Engineer: The target is a phage tail assembly protein from Pseudoalteromonas: MSKPEFKTVKLETPIARGEKTIEEIQLRKPKAGELRGLSLSDLLNLDVNAVTALLPRISDPILTKHDIDDLELDNLVTLAGEAANFFVPKSLKV

The starting nanobody, numbered sequentially rather than by an antibody scheme, is: QVQLVESGGGLVQAGGSLRLSCAASGSLSIFVLTGWYRQAPGKQRELVAAISRLGRTFYADSVKGRFTLSRDNAKNTVYLQMNSLKPEDTAVYYCNVYLDESYWGQGTQVTVSS

The two are predicted to dock like this:
């Protein structure tokens, strides 16, 4: 086991972090342990609480709860959608 | 590949209404997200409204209470009902769907005159 599967997410509105900005976030496909306490249906429905719990576990740079609470809506929806995409069954993908 | 065709844009007086439609060439029920973005001249493109695969809707604060997103999976069409329009709503509106990558329509112009 060595390399995680991940996807690069370009942010429409960069996140300010001090003097730096974050323009892209790497999201890794979650491992089973990282889904502990989370409902797949909540994640597929972009539930804010579920997304806020999951994103810190799989993001690089790490998104904190504070970062997620401050996200512009478009960034939140984009990141939540990318996270949910990991769980769509392949039989449903075209 | 999915094709998206937007319609319903145009010129409207402030306080008026428009209904945007986006017809998809395939099933909308597979997409994690379906929705509308808009871009005014000289501004960043911004999310207006989105609906999740299971039907939860999200709205930008600037449009809450005035815009309603709905999806008709039988017709593979998503709608944006825009009421109480303001000059600030003037933009090109883009339909968007997401699964593994984003697919975009060509855009439809909405112009709200004062």
């Amino acid at each position: 086991m060595s390399k995680p599967e991940f996807k690069t997410v370009k942010l429409e509105t960069p996140i300010a972090r001090g003097e730096k900005t974050i323009e892209e976030i790497q999201l890794r496909k979650p491992k089973a342990g990282e889904l502990r306490g989370l409902s797949l249906s909540d994640l597929l429905n972009l539930d804010v609480n579920a997304v806020t719990a999951l994103l810190p576990r799989i993001s690089d740079p790490i998104l904190t709860k504070h970062d997620i609470d401050d996200l512009e809506l478009d960034n939140l929806v984009t990141l939540a959608g990318e996270a949910a995409n990991f769980f769509v069954p392949k039989s449903l993908k075209v | 590949q999915v094709q998206l065709v937007e319609s319903g844009g145009g010129l409207v007086q402030a306080g008026g209404s428009l209904r945007l439609s986006c017809a998809a060439s395939g099933s909308l029920s597979i997409f994690v997200l379906t929705g509308w973005y808009r871009q005014a001249p000289g501004k960043q493109r911004e999310l207006v409204a989105a609906i999740s695969r299971l039907g939860r809707t999200f709205y930008a604060d600037s449009v809450k209470g005035r815009f309603t997103l709905s999806r008709d999976n039988a017709k593979n069409t998503v709608y944006l009902q825009m009421n109480s329009l303001k000059p600030e709503d003037t933009a090109v509106y883009y339909c968007n769907v997401y699964l593994d990558e984003s697919y975009w329509g060509q855009g439809t112009q909405v112009t709200v005159s004062s």

Analyst: All structures and binding changes here are computed predictions, not laboratory measurements.

Engineer: What happens when the binder takes serine 52 to alanine and arginine 56 to lysine, both in CDR2?

Analyst: The pair is computed to be favorable, and this mutant becomes the parent sequence. Ala52 still rests against target Asn45 but lacks serine's hydrogen bond. Lys56 keeps a backbone hydrogen bond to Asn45 while losing arginine's salt bridge to target Asp47. Binder Leu54 and Gly55 gain backbone bonds to Asn45, which may outweigh those losses, though neither substitution can be credited alone.

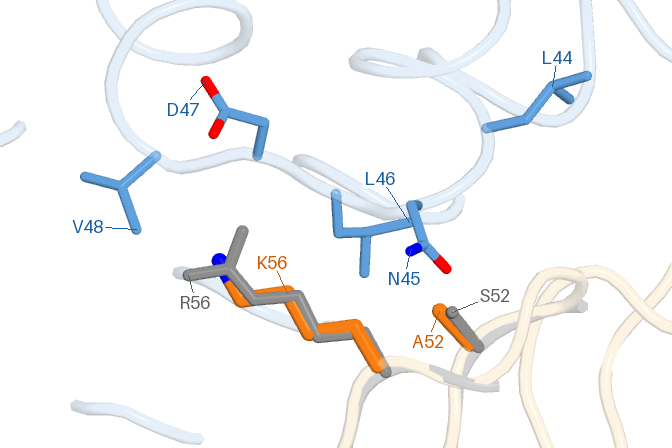
Serine 52 to alanine and arginine 56 to lysine near target Asn45 and Asp47, with old side chains gray, new ones orange and target residues blue. Here and below, any dashes link polar atoms that lie close in one sampled model; the text goes by what most predictions agree on, which may be fewer bonds.

Engineer: What about glycine 55 to serine in CDR2, with tyrosine 98 to asparagine in CDR3?

Analyst: Together they are computed to be unfavorable, so neither is kept. Ser55 preserves the backbone bond to target Asn45. Tyr98 hydrogen-bonds to target Lys7 and Glu82 and lies against Glu82 and Asn85, whereas the shorter asparagine only grazes those last two. Binder Asp100 also loses its bonds to Asn85. The visible losses cluster in CDR3, but either substitution could be responsible.

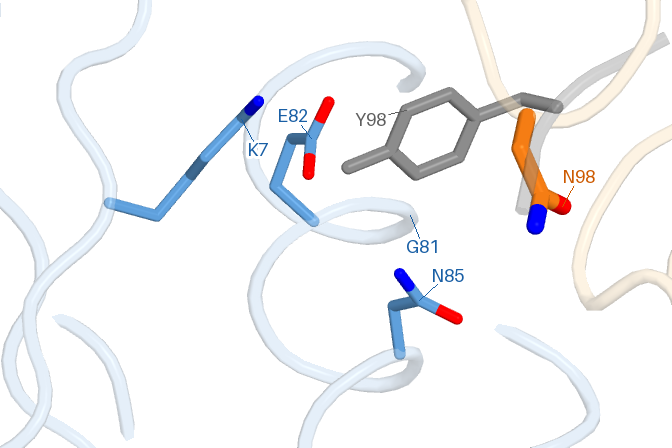
Tyrosine 98 to asparagine beside target Lys7, Glu82 and Asn85.

Engineer: And leucine 54 to serine in CDR2?

Analyst: It is computed to be strongly unfavorable. Leucine covers Ser41, Leu44 and Asn45 on a target helix, and a small polar serine probably cannot replace that surface. The mutant has no reliable modelled placement, so its contacts are unknown.

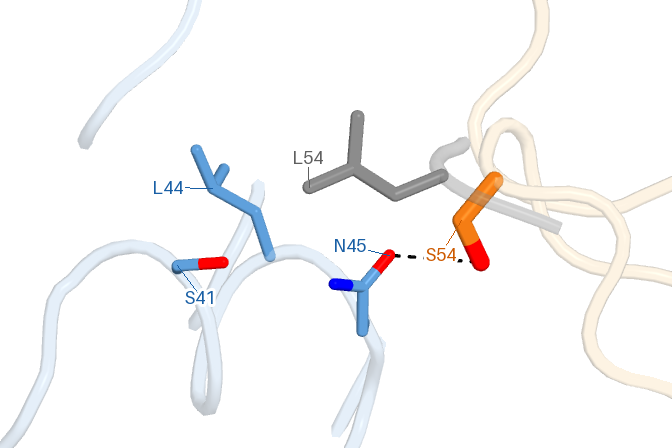
Leucine 54 to serine beside target Ser41, Leu44 and Asn45.

Engineer: How does leucine 54 to tyrosine fare?

Analyst: This one is computed to be favorable and joins the parent sequence. Tyrosine keeps leucine's contacts, including the backbone bond to target Asn45. Binder Ala52, Arg53 and Phe58 also gain contacts with target Leu46, Leu44 and Leu73, respectively. The broad ring may seat the whole loop better against these nonpolar residues.

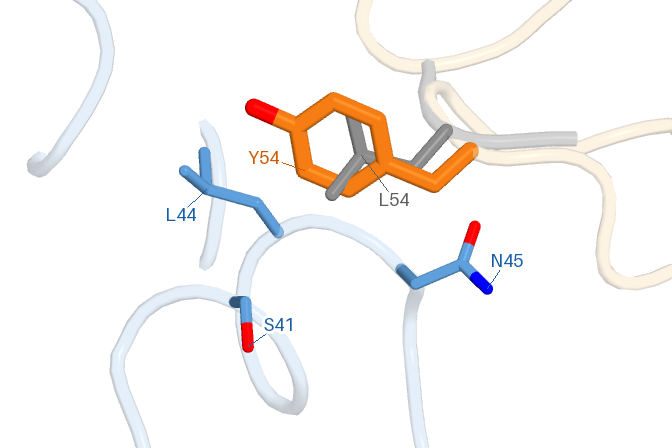
Leucine 54 to tyrosine beside target Ser41, Leu44 and Asn45.

Engineer: In CDR3, what does aspartate 100 to glycine do?

Analyst: The substitution is computed to be unfavorable. Aspartate forms a salt bridge with target Lys93 and hydrogen bonds with Lys7 and Asn85, while glycine retains only a backbone bond to Asn85. A new bond from binder Tyr103 to the backbone of target Val94 apparently does not make up for the missing carboxylate.

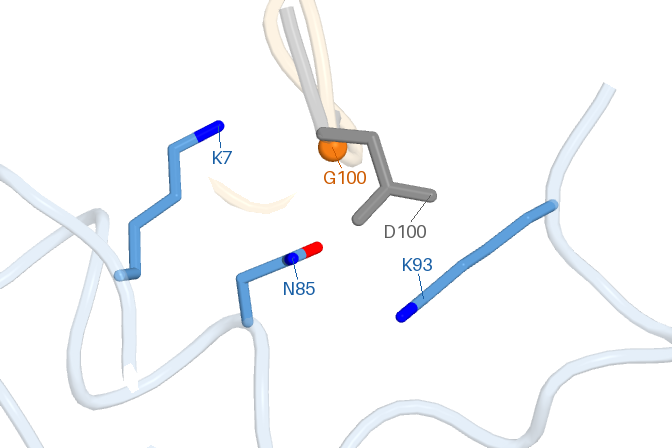
Aspartate 100 to glycine near target Lys7, Asn85 and Lys93.

Engineer: What about valine 32 to tyrosine in CDR1?

Analyst: That is computed to be highly unfavorable. Valine sits against target Gly81 and Ala84, small residues that allow a close approach to their helix. Tyrosine may be too large for the space, though the mutant cannot be placed with enough confidence to tell.

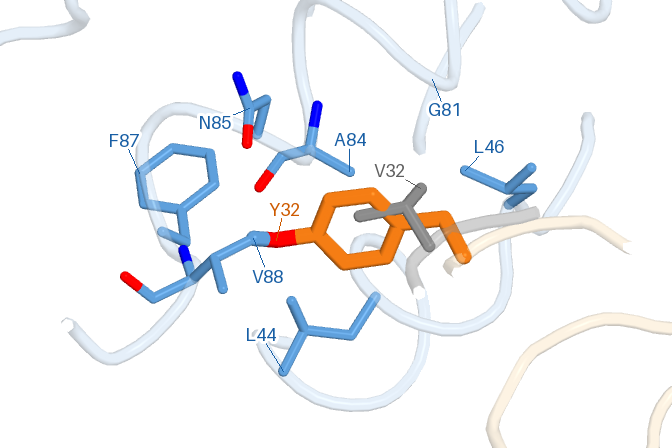
Valine 32 to tyrosine near target Gly81, Ala84 and Asn85.

Engineer: And isoleucine 30 to glycine in the same loop?

Analyst: By a wide margin, it is computed to be unfavorable. Both residues only brush target Leu92, so local contacts do not explain the result. Binder Tyr54 loses contact with target Ser41, and one possibility is that glycine loosens CDR1 and disturbs its neighbor.

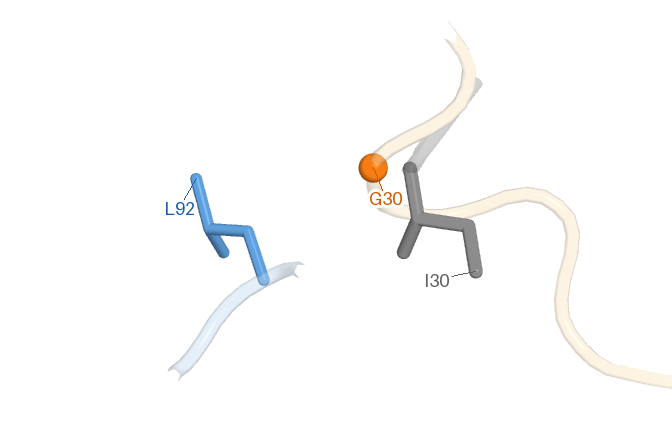
Isoleucine 30 to glycine near target Leu92.

Engineer: How about lysine 56 to histidine with phenylalanine 58 to methionine, both in CDR2?

Analyst: The combination is computed to be about neutral, and the parent sequence stays. His56 keeps lysine's backbone bond and adds hydrogen bonds to the target backbone at Asn45 and Leu46. Met58 touches target Leu46 but gives up phenylalanine's contacts with Leu73 and Val77. Gains and losses may cancel, but the separate effects are unknown.

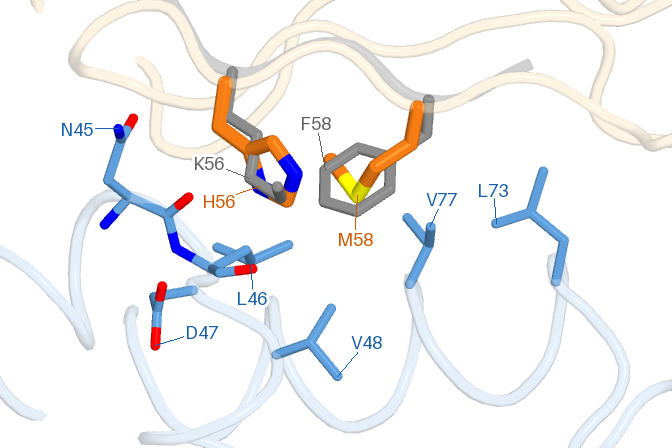
Lysine 56 to histidine and phenylalanine 58 to methionine near target Asn45, Leu46, Leu73 and Val77.

Engineer: What comes of alanine 52 to glutamine in CDR2?

Analyst: It is computed to be strongly unfavorable. Alanine's methyl group tucks against target Asn45 and Leu46, where a long polar side chain probably lacks room. No dependable pose emerges to show what glutamine does.

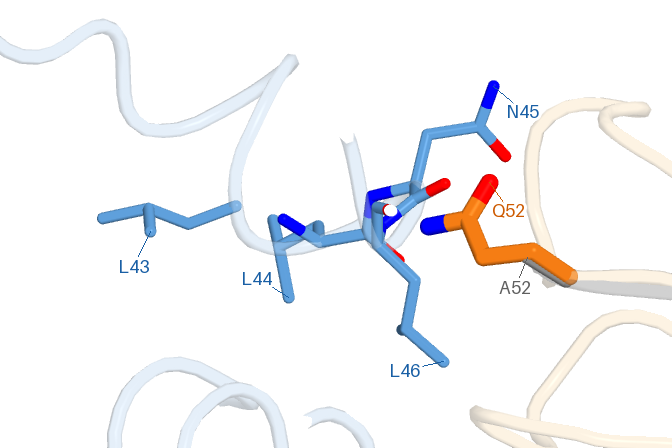
Alanine 52 to glutamine, overlaid on the earlier design's pose, near target Leu44, Asn45 and Leu46.

Engineer: And tyrosine 59 to phenylalanine, further along CDR2?

Analyst: This is computed to make little difference and is not carried forward. Either ring only skims target Leu73, suggesting that the hydroxyl matters little to the interface.

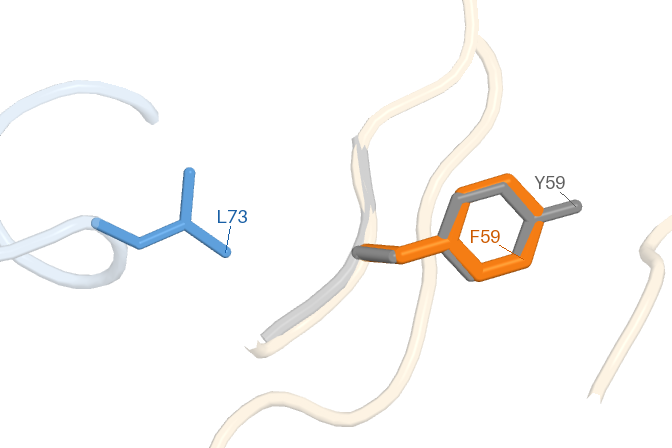
Tyrosine 59 to phenylalanine near target Leu73.

Engineer: What does the binder's tyrosine 54 to glutamate give?

Analyst: The mutant is computed to be very unfavorable. Glutamate still meets target Leu44 and Asn45 but loses the Ser41 contact and the backbone bond to Asn45. Binder Ala52 and Arg53 also lose their contacts with target Leu46 and Leu44. Alongside serine, leucine and tyrosine, this suggests a preference for a large, uncharged side chain.

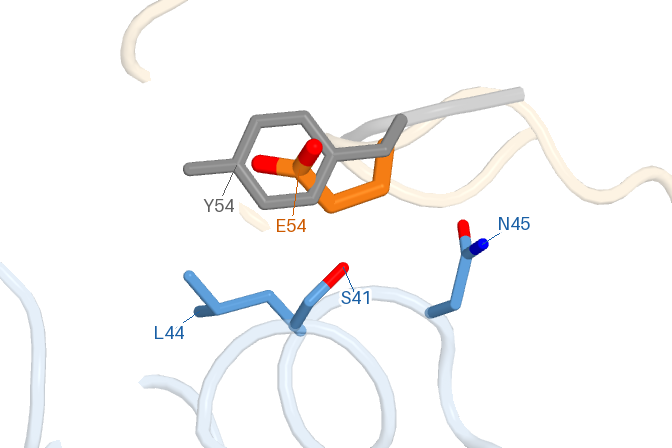
Tyrosine 54 to glutamate beside target Ser41, Leu44 and Asn45.

Engineer: In CDR1, how does leucine 33 to valine fare?

Analyst: Valine is computed to be favorable and enters the parent sequence. It keeps leucine's contact with target Val77 and drops the one with Leu46, while binder framework residue Gln44 gains a hydrogen bond to the backbone of target Glu12. The shorter side chain may let the nanobody settle more comfortably.

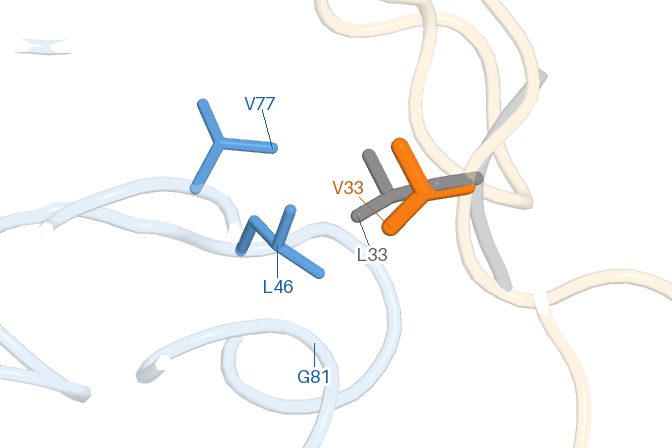
Leucine 33 to valine near target Leu46, Val77 and Gly81.

Engineer: What about tyrosine 98 to leucine in CDR3?

Analyst: It is computed to be roughly neutral, so tyrosine stays. Leucine lies against target Gly81 and Glu82 without tyrosine's hydrogen bonds to Lys7 and Glu82. Binder Asp100 loses its backbone bonds, but Val32 and Leu99 gain contacts with target Asn85. Nonpolar bulk and these adjustments may compensate for the lost bonds.

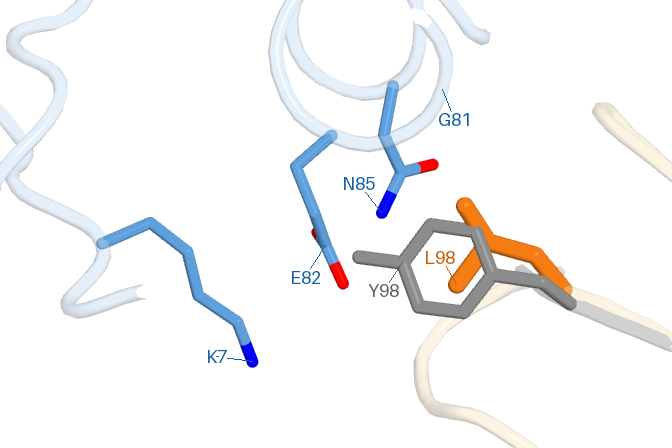
Tyrosine 98 to leucine beside target Lys7, Gly81, Glu82 and Asn85.

Engineer: And phenylalanine 58 to lysine in CDR2?

Analyst: That substitution is computed to be strongly unfavorable. The ring spans a hydrophobic patch of target Leu46, Leu73 and Val77. Lysine reaches both leucines and bonds to the Leu46 backbone but misses Val77, and binder Arg53 and Tyr54 lose some packing too. Placing a charge on this patch is probably costly.

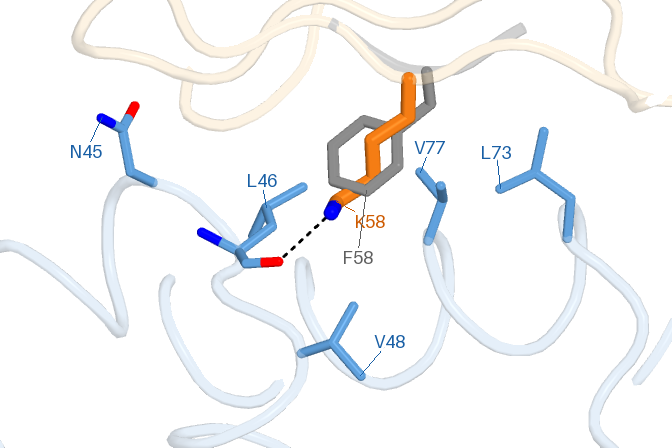
Phenylalanine 58 to lysine near target Leu46, Leu73 and Val77.

Engineer: What happens with threonine 34 to histidine in CDR1?

Analyst: Histidine is computed to be unfavorable. Neither residue touches the target consistently, though the bond from binder Gln44 to target Glu12 disappears. The effect seems indirect, and the contacts leave its cause unclear.

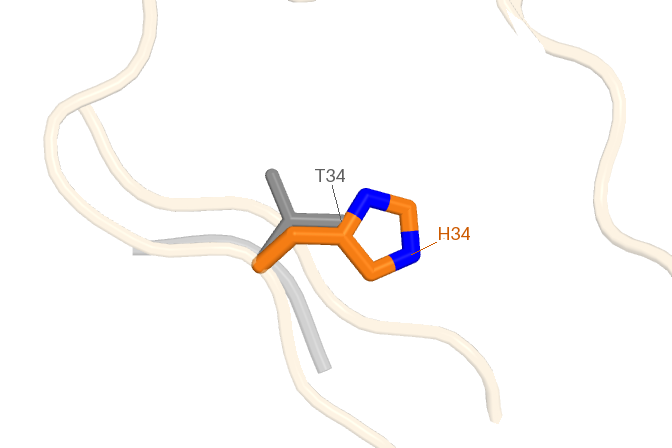
Threonine 34 to histidine, with no target residue close enough to draw.

Engineer: How about glycine 55 to tryptophan in CDR2?

Analyst: This mutant is computed to be highly unfavorable. Glycine's backbone bonds to target Asn45, which tryptophan hardly reaches. The nanobody shifts, and its Lys56 and Gln44 lose their bonds to target Asn45 and Glu12. The bulky ring probably prevents the loop's close approach.

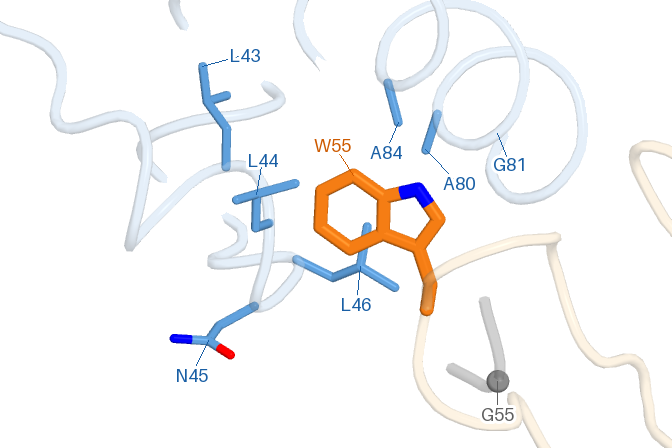
Glycine 55 to tryptophan near target Leu44, Asn45 and Leu46, with the old binder overlaid on the new pose.

Engineer: And alanine 52 to isoleucine in that loop?

Analyst: It is computed to be unfavorable. Isoleucine keeps target Leu46 but trades Asn45 for Val77, Ala80 and Gly81 as the binder moves. Binder Arg53 and Tyr54 lose their contacts with target Leu44 and Ser41. Despite new contacts elsewhere, the extra bulk seems to displace CDR2 from a better position.

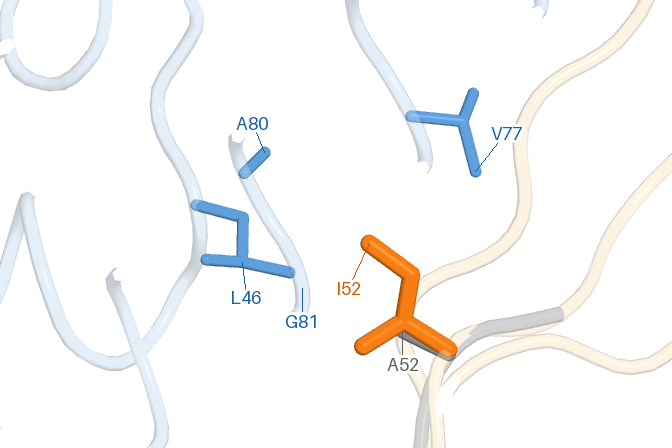
Alanine 52 to isoleucine near target Leu46, Val77, Ala80 and Gly81, with the old binder overlaid on the new pose.

Engineer: What does leucine 99 to phenylalanine do in CDR3?

Analyst: The change is computed to be unfavorable. Phenylalanine retains leucine's contacts with target Val88 and Lys93 and adds Leu92, but binder Asp100 loses its backbone bond to target Lys7. Accommodating the ring may cost more than its added contact returns.

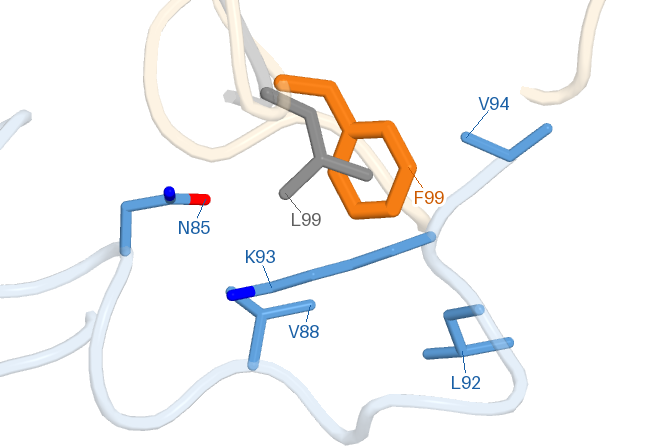
Leucine 99 to phenylalanine near target Val88, Leu92 and Lys93.

Engineer: Which design comes out best overall?

Analyst: The one combining leucine 33 to valine, serine 52 to alanine, leucine 54 to tyrosine and arginine 56 to lysine. It is computed to be far more favorable than the start, with moderate confidence in its interface. Its sequence is: QVQLVESGGGLVQAGGSLRLSCAASGSLSIFVVTGWYRQAPGKQRELVAAIARYGKTFYADSVKGRFTLSRDNAKNTVYLQMNSLKPEDTAVYYCNVYLDESYWGQGTQVTVSS

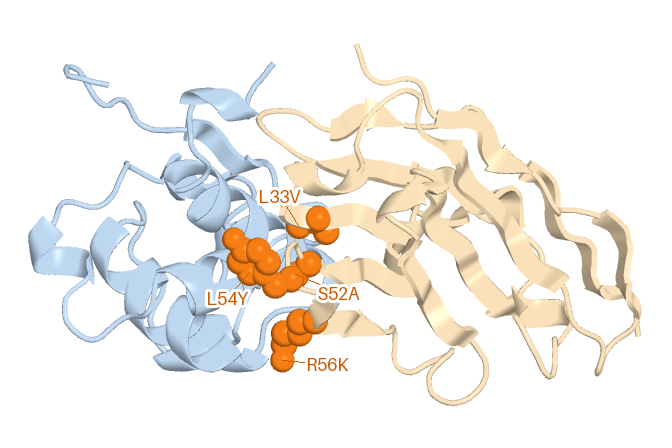
The final complex, with the target pale blue, the binder pale orange and side chains that differ from the start as orange spheres.

Engineer: So what does this target want from a binder?

Analyst: The predictions favor a CDR2 that lies close to target Asn45, bonding to it through the backbone of binder positions 54 to 56. That goes with small residues at 52 and 55 and a large, uncharged one at 54, where tyrosine does best. Position 58 suits a hydrophobic side chain facing target Leu46, Leu73 and Val77, a patch shared with the binder's compact Val33 and framework Leu47.

In CDR3, they favor tyrosine or leucine at 98, leucine over phenylalanine at 99, and aspartate at 100 to pair with target Lys93. In CDR1, Ile30 and Thr34 appear worth keeping despite little direct contact. For predicted binding, the things to avoid are bulky side chains at binder positions 32, 52 and 55, a small or acidic one at 54, and a positive charge at 58.